# Reading a minibinder interface, one substitution at a time

The starting design is a helical minibinder of 92 residues, modelled against a tautomerase cis-CaaD-like domain-containing protein from Opisthokonta. All complexes here are computed models, and the binding outcomes are predictions drawn from them, not measurements.

Target sequence: MPMHRIYTPAGLYSSEEKQALAKAITSAYTSNSTGGPGLPPFYVGVFFIDLPEDSFYVGGEKHNHFVRFNVQHLARHFEIKEEKLKFMQLYEEKIEPFTAEKGLDWEVNIDEADPLMWHENGISPPAPNSEAELLWFYQNKATKFEGPSFKDLN

Starting binder sequence: SIPSSLENLPHEYLVLLVQQSAFRAKQAAMAGDEKEYRAFMDRAEAVLDSNDIPRDTLEKAKDIIDQFEDAFEDGDAERFNELIRRVAAALA

Modelled complex:
């Protein structure tokens, strides 16, 4: 969490562009308007699914200048409309060099999933804003820890 | 391994811990929980006091921490956000 599946026509992004896009997306979660430290950077997974030319159809027509961002949030959910709208604006700003600036069509959708059904390296992750979550931020890796996890929340 | 105490923290971890404590203080303040706000502010100060920080940096960080009281009294979430970013930047 946040997991990003990015469906793109093969060859649309170079390896350098994929690296830059992954960094831009990660920055949306490790630097935020509230001033907090954000999520451990390794929580942000960006997976490119390059599809052959004949596998991309939008509106019933072949469309090889379209990119689909499927995003799943686990560690944090937004409860307030204004927070959701503000995050979508931030997300779009982060990806703009790789979407609008390239003259593409694209679609972003963010789903929220149950963190109780989520493990990192076989571990139920630390409770939000806990000392162990900050430790995971610093280590940038899932390790055994002391303190509450999602499984320990009632 | 990362120390479990507030003393002799790696600098990057020290900055993160102060930033997190200040953020938790803001959350408490916005929820109307003054006791928890003060507990997290005390934790931020304890981290600053328990580590070897250059005098000018420590003085600037404490000046910024002192300004949190005005944001608390005014219930000003955006001021809290600004102050948290400033204290993290000052320590970085």
């Amino acid at each position: 969490m946040p997991m990003h599946r990015i469906y793109t026509p093969a060859g649309l992004y170079s390896s350098e562009e994929k690296q830059a896009l992954a960094k831009a997306i990660t920055s949306a979660y490790t630097s935020n308007s509230t001033g907090g430290p954000g999520l451990p950077p390794f929580y942000v997974g960006v997976f490119f699914i390059d599809l052959p030319e004949d596998s991309f159809y939008v509106g019933g027509e072949k469309h090889n200048h379209f990119v689909r961002f499927n995003v799943q949030h686990l560690a944090r959910h937004f409860e307030i409309k204004e927070e959701k709208l503000k995050f979508m604006q931030l997300y779009e700003e982060k990806i703009e060099p790789f979407t609008a600036e390239k003259g593409l069509d694209w679609e972003v959708n963010i789903d929220e999933a149950d963190p109780l059904m989520w493990h990192e390296n076989g571990i139920s992750p630390p409770a939000p804003n806990s000392e162990a979550e900050l430790l995971w931020f610093y280590q940038n890796k899932a390790t055994k820890f002391e303190g509450p996890s999602f499984k320990d929340l009632n | 391994s990362i120390p479990s105490s507030l003393e002799n923290l790696p600098h990057e971890y020290l900055v993160l811990l102060v930033q997190q404590s200040a953020f938790r203080a803001k959350q408490a303040a916005m929820a109307g929980d003054e006791k928890e706000y003060r507990a997290f502010m005390d934790r931020a100060e304890a981290v600053l006091d328990s580590n070897d920080i250059p005098r000018d940096t420590l003085e600037k960080a404490k000046d910024i921490i002192d300004q949190f009281e005005d944001a608390f009294e005014d219930g000003d979430a955006e001021r809290f956000n600004e102050l948290i970013r400033r204290v993290a930047a000052a320590l970085a």

Binder helix 1 spans two parts of the target. One is a helix bearing Leu134, Phe137 and Tyr138, met by binder Glu12, Tyr13, Leu16 and Leu17; just before it lies target Asn129, whose backbone hydrogen-bonds with binder Gln20 and Arg24. The other is a glycine-rich loop, Asn32 to Pro37, met by binder Gln19 and Phe23.

Binder helix 4 also reaches this loop, through Asn81, Ile84 and Arg85. The binder's N-terminal loop lays Ile2 and Pro10 against the target helix, and Arg43 in binder helix 2 forms a salt bridge with target Glu131.

Each variant is made from the best design so far, the incumbent, and compared with it.

## 1. E12I

With E12I, predicted binding weakens. Glu12, in binder helix 1, rests against target Tyr138, whereas isoleucine finds no lasting contact. Its shorter, branched side chain probably cannot reach the ring as glutamate does, and added hydrophobicity is of little use without contact. Glu12 stays.

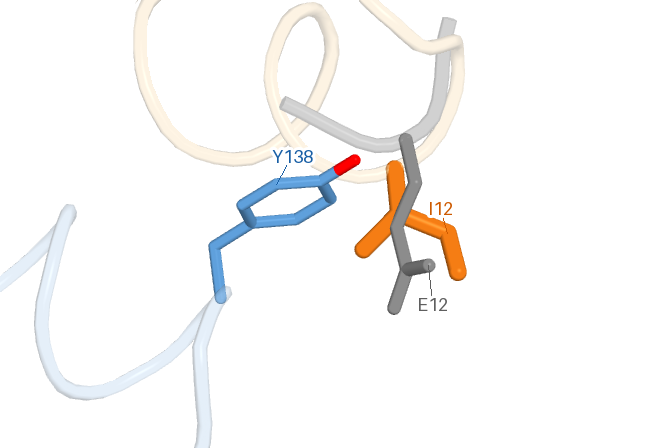
E12I beside target Tyr138, with the old side chain in gray, the new one in orange and the target in blue. The close-ups each come from a single predicted structure, whose polar contacts are dashed; only those that persist from model to model count as bonds in the text.

## 2. Q27M

Given Q27M, modelled binding to the target rises. Gln27, in binder helix 1, only grazes target Asn129, while methionine settles against it. Elsewhere, binder Ile2 gains contact with target Ala132. A flexible, nonpolar side chain can fit against a polar residue without needing a hydrogen-bond partner, which may explain the gain. This variant becomes the incumbent.

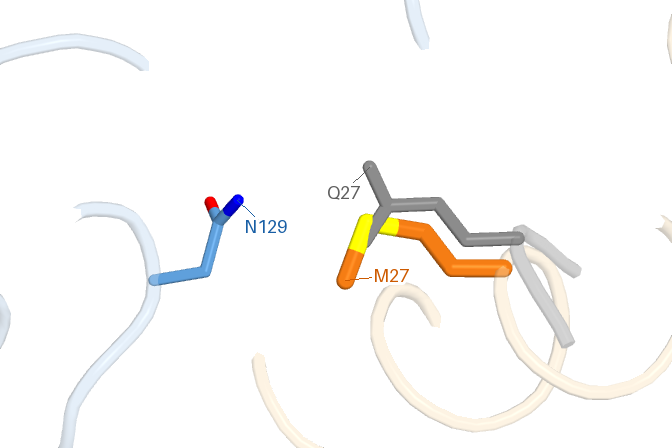
Q27M beside target Asn129.

## 3. L16V

Relative to the incumbent, L16V greatly weakens the predicted association. Leu16, in binder helix 1, nestles among target Leu134, Phe137 and Tyr138. With valine the binder cannot be placed reliably, so its new contacts are unknown. Valine is a carbon shorter and less favorable in helices, and may leave this hydrophobic patch underfilled. Leu16 is retained.

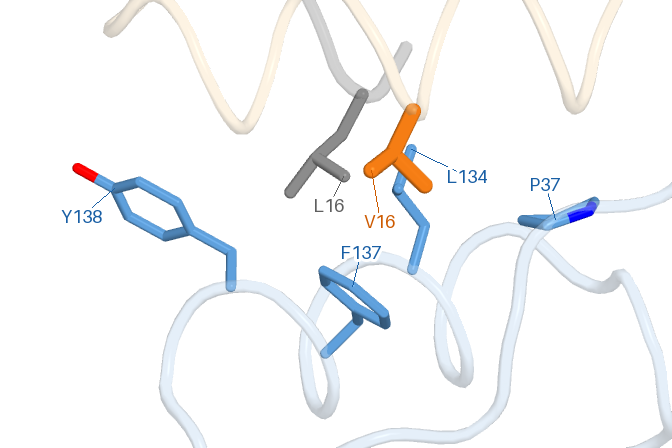
L16V with target Pro37, Leu134, Phe137 and Tyr138.

## 4. I2Y

With I2Y, the computed affinity stays about where it was. In the incumbent, binder Ile2 lies against target Glu131, Ala132 and Leu135; tyrosine keeps only Leu135. Since the other contacts go at no evident cost, they probably contribute little. The substitution is not carried forward.

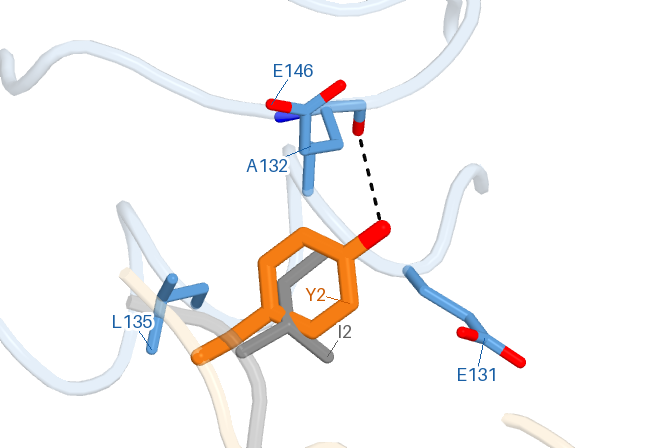
I2Y with target Glu131, Ala132, Leu135 and Glu146.

## 5. N81S

With N81S, predicted binding improves. Asn81, in helix 4 of the incumbent, leans on target Thr34. Serine preserves that contact and adds a hydrogen bond to the backbone of the same residue. Its short side chain seems to put a hydroxyl at a suitable distance from the loop. The new incumbent is Q27M+N81S.

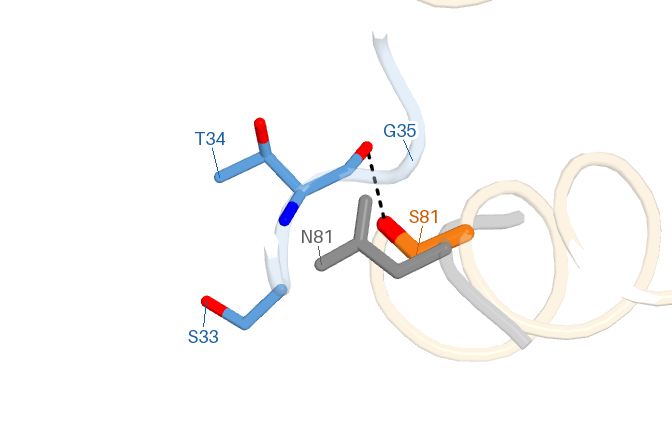
N81S beside target Ser33, Thr34 and Gly35.

## 6. P10W

Given P10W, modelled binding drops sharply. Pro10, in the loop leading into binder helix 1, sits against target Tyr138. The tryptophan variant yields no trustworthy arrangement of the complex from which to read contacts. The bulky indole may not fit, or the loop may need the rigidity of proline. Pro10 stays.

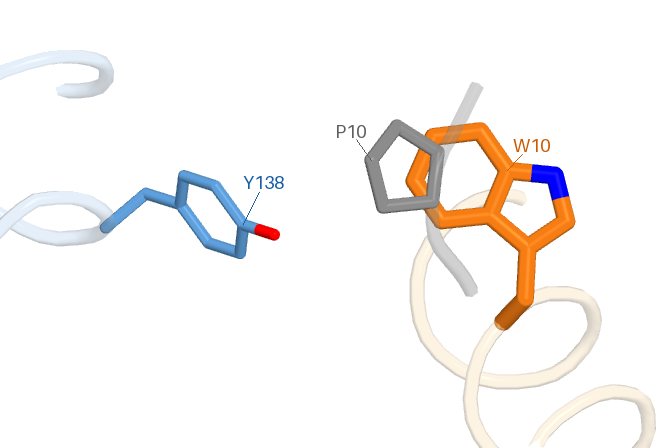
P10W near target Tyr138, with the variant laid onto the earlier design's pose.

## 7. Q20H

Compared with the incumbent, Q20H strengthens the predicted association. Gln20, in binder helix 1, hydrogen-bonds to the backbone of target Asn129 and Ser130 and touches Leu134. Histidine gives up the Ser130 bond, keeps the rest and also lies against target Glu131. Elsewhere, binder Arg85 gains contact with target Asn32, while binder Gln19 and Phe23 lose their packing against target Gly36 and Asn129, respectively.

The imidazole ring offers both a flat surface and hydrogen bonding, which plausibly outweighs the losses. The incumbent is now Q20H+Q27M+N81S.

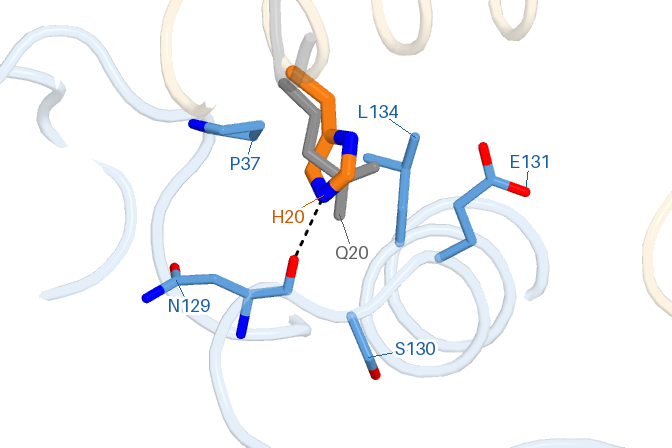
Q20H among target Pro37, Asn129, Ser130, Glu131 and Leu134.

## 8. I84N

With I84N, the expected affinity falls. Ile84, in binder helix 4, covers target Gly35, and asparagine replaces this packing with a hydrogen bond to the glycine backbone. Binder Ser81 also stops packing against target Thr34, and binder Arg85 loses its bond to the backbone of target Ser33. An amide must shed water to bond at an interface, and here the return apparently fails to cover the losses. Ile84 is kept.

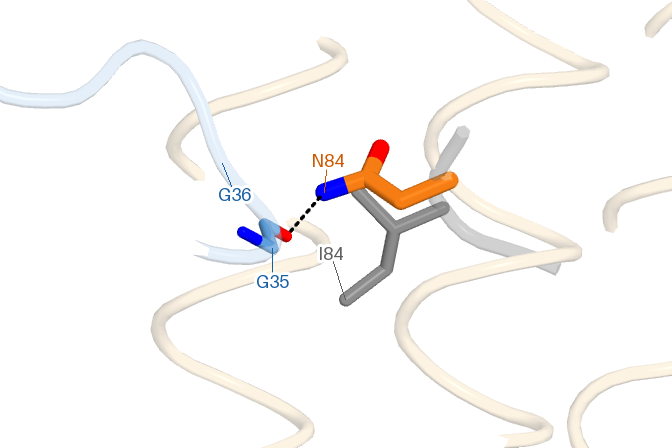
I84N beside target Gly35 and Gly36.

## 9. Q19F

With Q19F, predicted binding weakens severely. Gln19, in binder helix 1, hydrogen-bonds to the backbone of target Gly35 and Gly36 and touches Pro37. Phenylalanine lies against Gly36 and Pro37 but cannot make those bonds. Other contacts go too: binder Phe23 with target Thr34, binder Met27 with target Asn129, and the hydrogen bond from binder Ser81 to the loop.

Glycines leave their backbone accessible, and glutamine probably uses this to hold the loop in place for other binder residues. Gln19 stays.

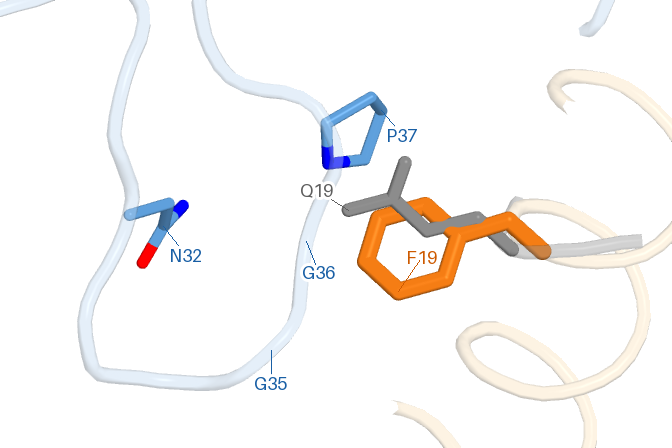
Q19F with target Asn32, Gly35, Gly36 and Pro37.

## 10. I2S

Given I2S, computed binding stays roughly level. Binder Ile2 now touches target Ala132 and Leu135, while serine makes no persistent contact. Together with I2Y, this suggests that the position adds little despite lying at the interface. The incumbent is unchanged.

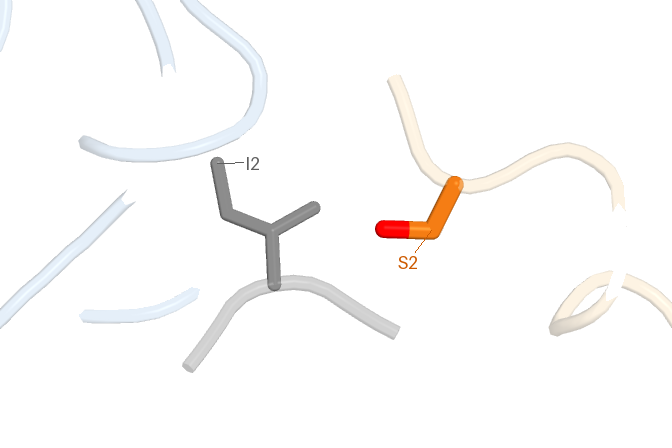
I2S, with the old binder laid onto the new pose and no target residue close enough to draw.

## 11. L17R

Relative to the incumbent, L17R leaves the predicted association essentially unaltered. Leucine and arginine both contact target Leu134 from binder helix 1. The aliphatic stem of arginine likely stands in for leucine, and no salt bridge to nearby target Glu131 appears. Leu17 remains.

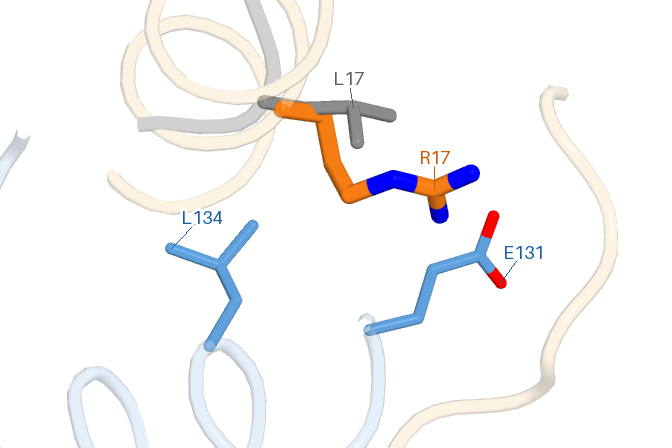
L17R beside target Glu131 and Leu134.

## 12. R24Q

With R24Q, the modelled affinity falls. Arg24, in binder helix 1, hydrogen-bonds to the backbone of target Asn129, and so does glutamine. The contacts therefore do not explain the result, although arginine's charge or reach may matter. Arg24 is retained.

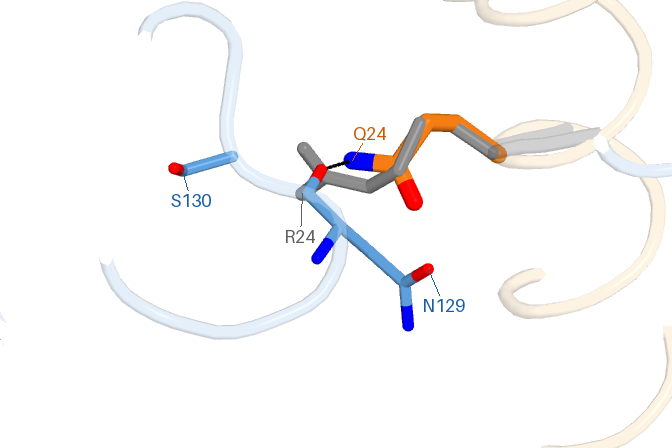
R24Q beside target Asn129 and Ser130.

## 13. S1I

With S1I, predicted binding holds steady. Ser1, at the binder's N-terminus, only brushes target Leu135 and Gln139. Isoleucine extends this faint contact to target Thr143 and Lys144, presumably burying too little surface to matter. It is not adopted.

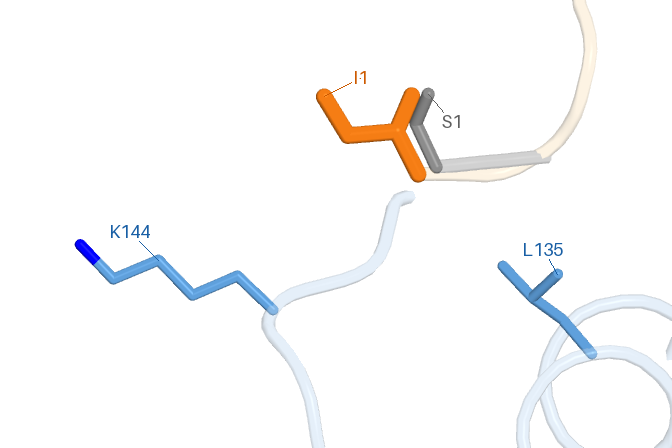
S1I with target Leu135 and Lys144.

## 14. E78D

Given E78D, expected binding stays about level. Neither glutamate nor aspartate at this position in binder helix 4 engages the target consistently. Shortening the side chain while keeping its charge appears to leave the interface undisturbed. Glu78 stays.

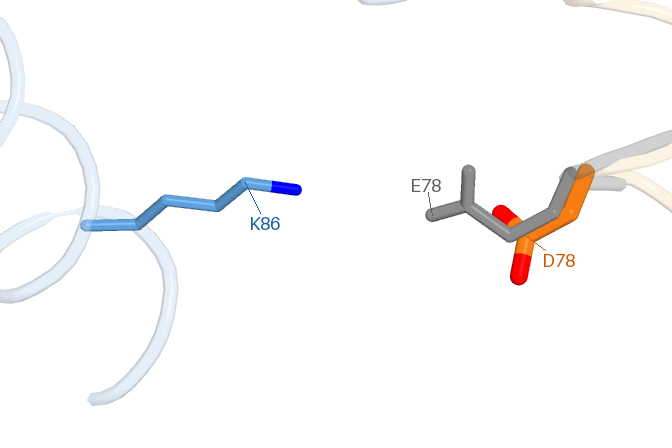
E78D with target Lys86.

## 15. F23N

Against the incumbent, F23N weakens the computed association. Phe23, in binder helix 1, spreads across target Thr34, Gly35 and Gly36, whereas asparagine reaches only Gly36. Binder Leu16 gains contact with target Pro37, but binder Arg85 loses its bond to the backbone of target Asn32. A small amide probably cannot cover this exposed backbone as a broad ring does. Phe23 is kept.

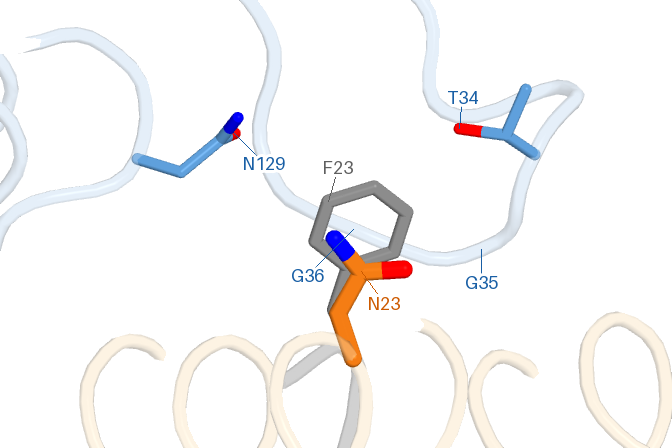
F23N with target Thr34, Gly35, Gly36 and Asn129.

## 16. S81D

With S81D, the predicted affinity falls. Binder Ser81 touches target Thr34 and bonds to its backbone, while aspartate merely skims Ser33, Thr34 and Gly35. Binder Lys26 also loses a hydrogen bond to the Thr34 backbone. Aspartate is larger than serine and, when charged, cannot donate a hydrogen bond; either feature could make it a poorer partner for the loop. Ser81 stays.

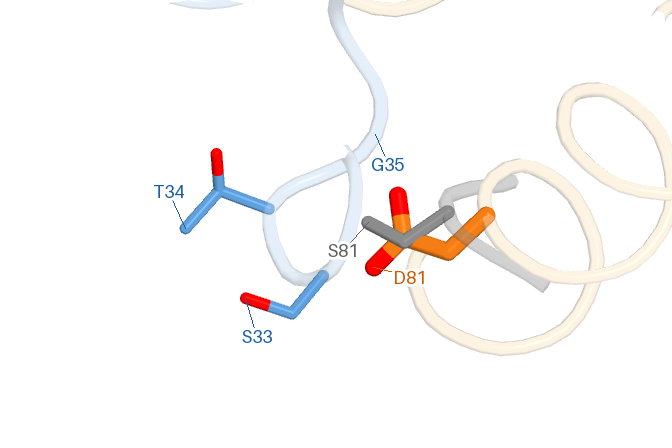
S81D beside target Ser33, Thr34 and Gly35.

## 17. F23Y

With F23Y, modelled binding holds about steady. Tyrosine at binder position 23 keeps the contacts with target Thr34 and Gly36, though not Gly35. Set beside F23N, this suggests that the ring is what counts and that the hydroxyl brings no net benefit. The incumbent keeps Phe23.

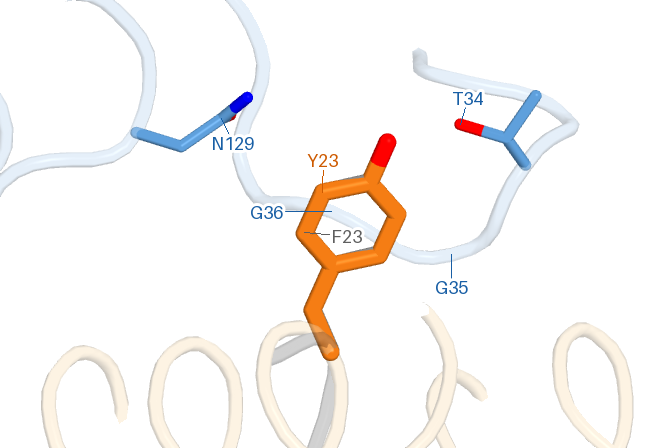
F23Y with target Thr34, Gly35, Gly36 and Asn129.

## What this target wants from a binder

The best design is Q20H+Q27M+N81S, which is predicted to bind far better than the starting design.

Final binder sequence: SIPSSLENLPHEYLVLLVQHSAFRAKMAAMAGDEKEYRAFMDRAEAVLDSNDIPRDTLEKAKDIIDQFEDAFEDGDAERFSELIRRVAAALA

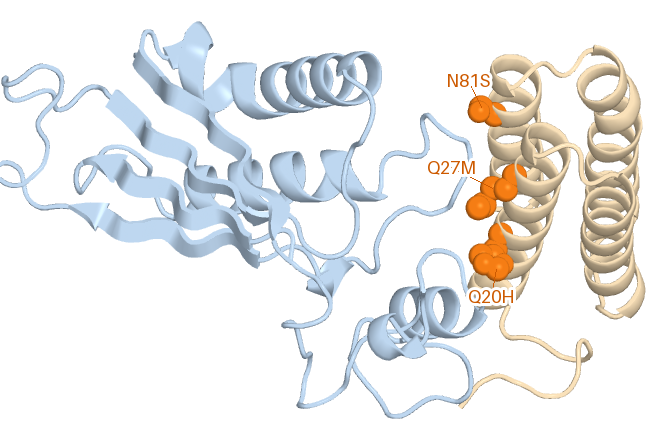
The final complex, with the target in pale blue, the binder in pale orange and the side chains changed by Q20H+Q27M+N81S as orange spheres.

At the target helix bearing Leu134, Phe137 and Tyr138, the predictions favor closely fitted side chains: leucine at binder position 16, proline at 10 and glutamate at 12. Hydrophobicity alone is not enough, since Val16 and Trp10 carry large predicted penalties and Ile12 a plain one.

At the target's glycine-rich loop, they favor backbone hydrogen bonds from binder Gln19 and the small Ser81, alongside an aromatic ring at 23 and nonpolar isoleucine at 84. These roles do not appear interchangeable. The models disfavor asparagine at 23 or 84, aspartate at 81 and, most strongly, phenylalanine at 19.

Around target Asn129, the favored binder residues are histidine at 20 for combined bonding and packing, methionine at 27 for close contact, and arginine over glutamine at 24. Binder positions 1, 2, 17 and 78 tolerate the substitutions tried. Overall, the predictions favor refining the fit against the target's loops while preserving Pro10, Leu16 and Gln19 in the binder.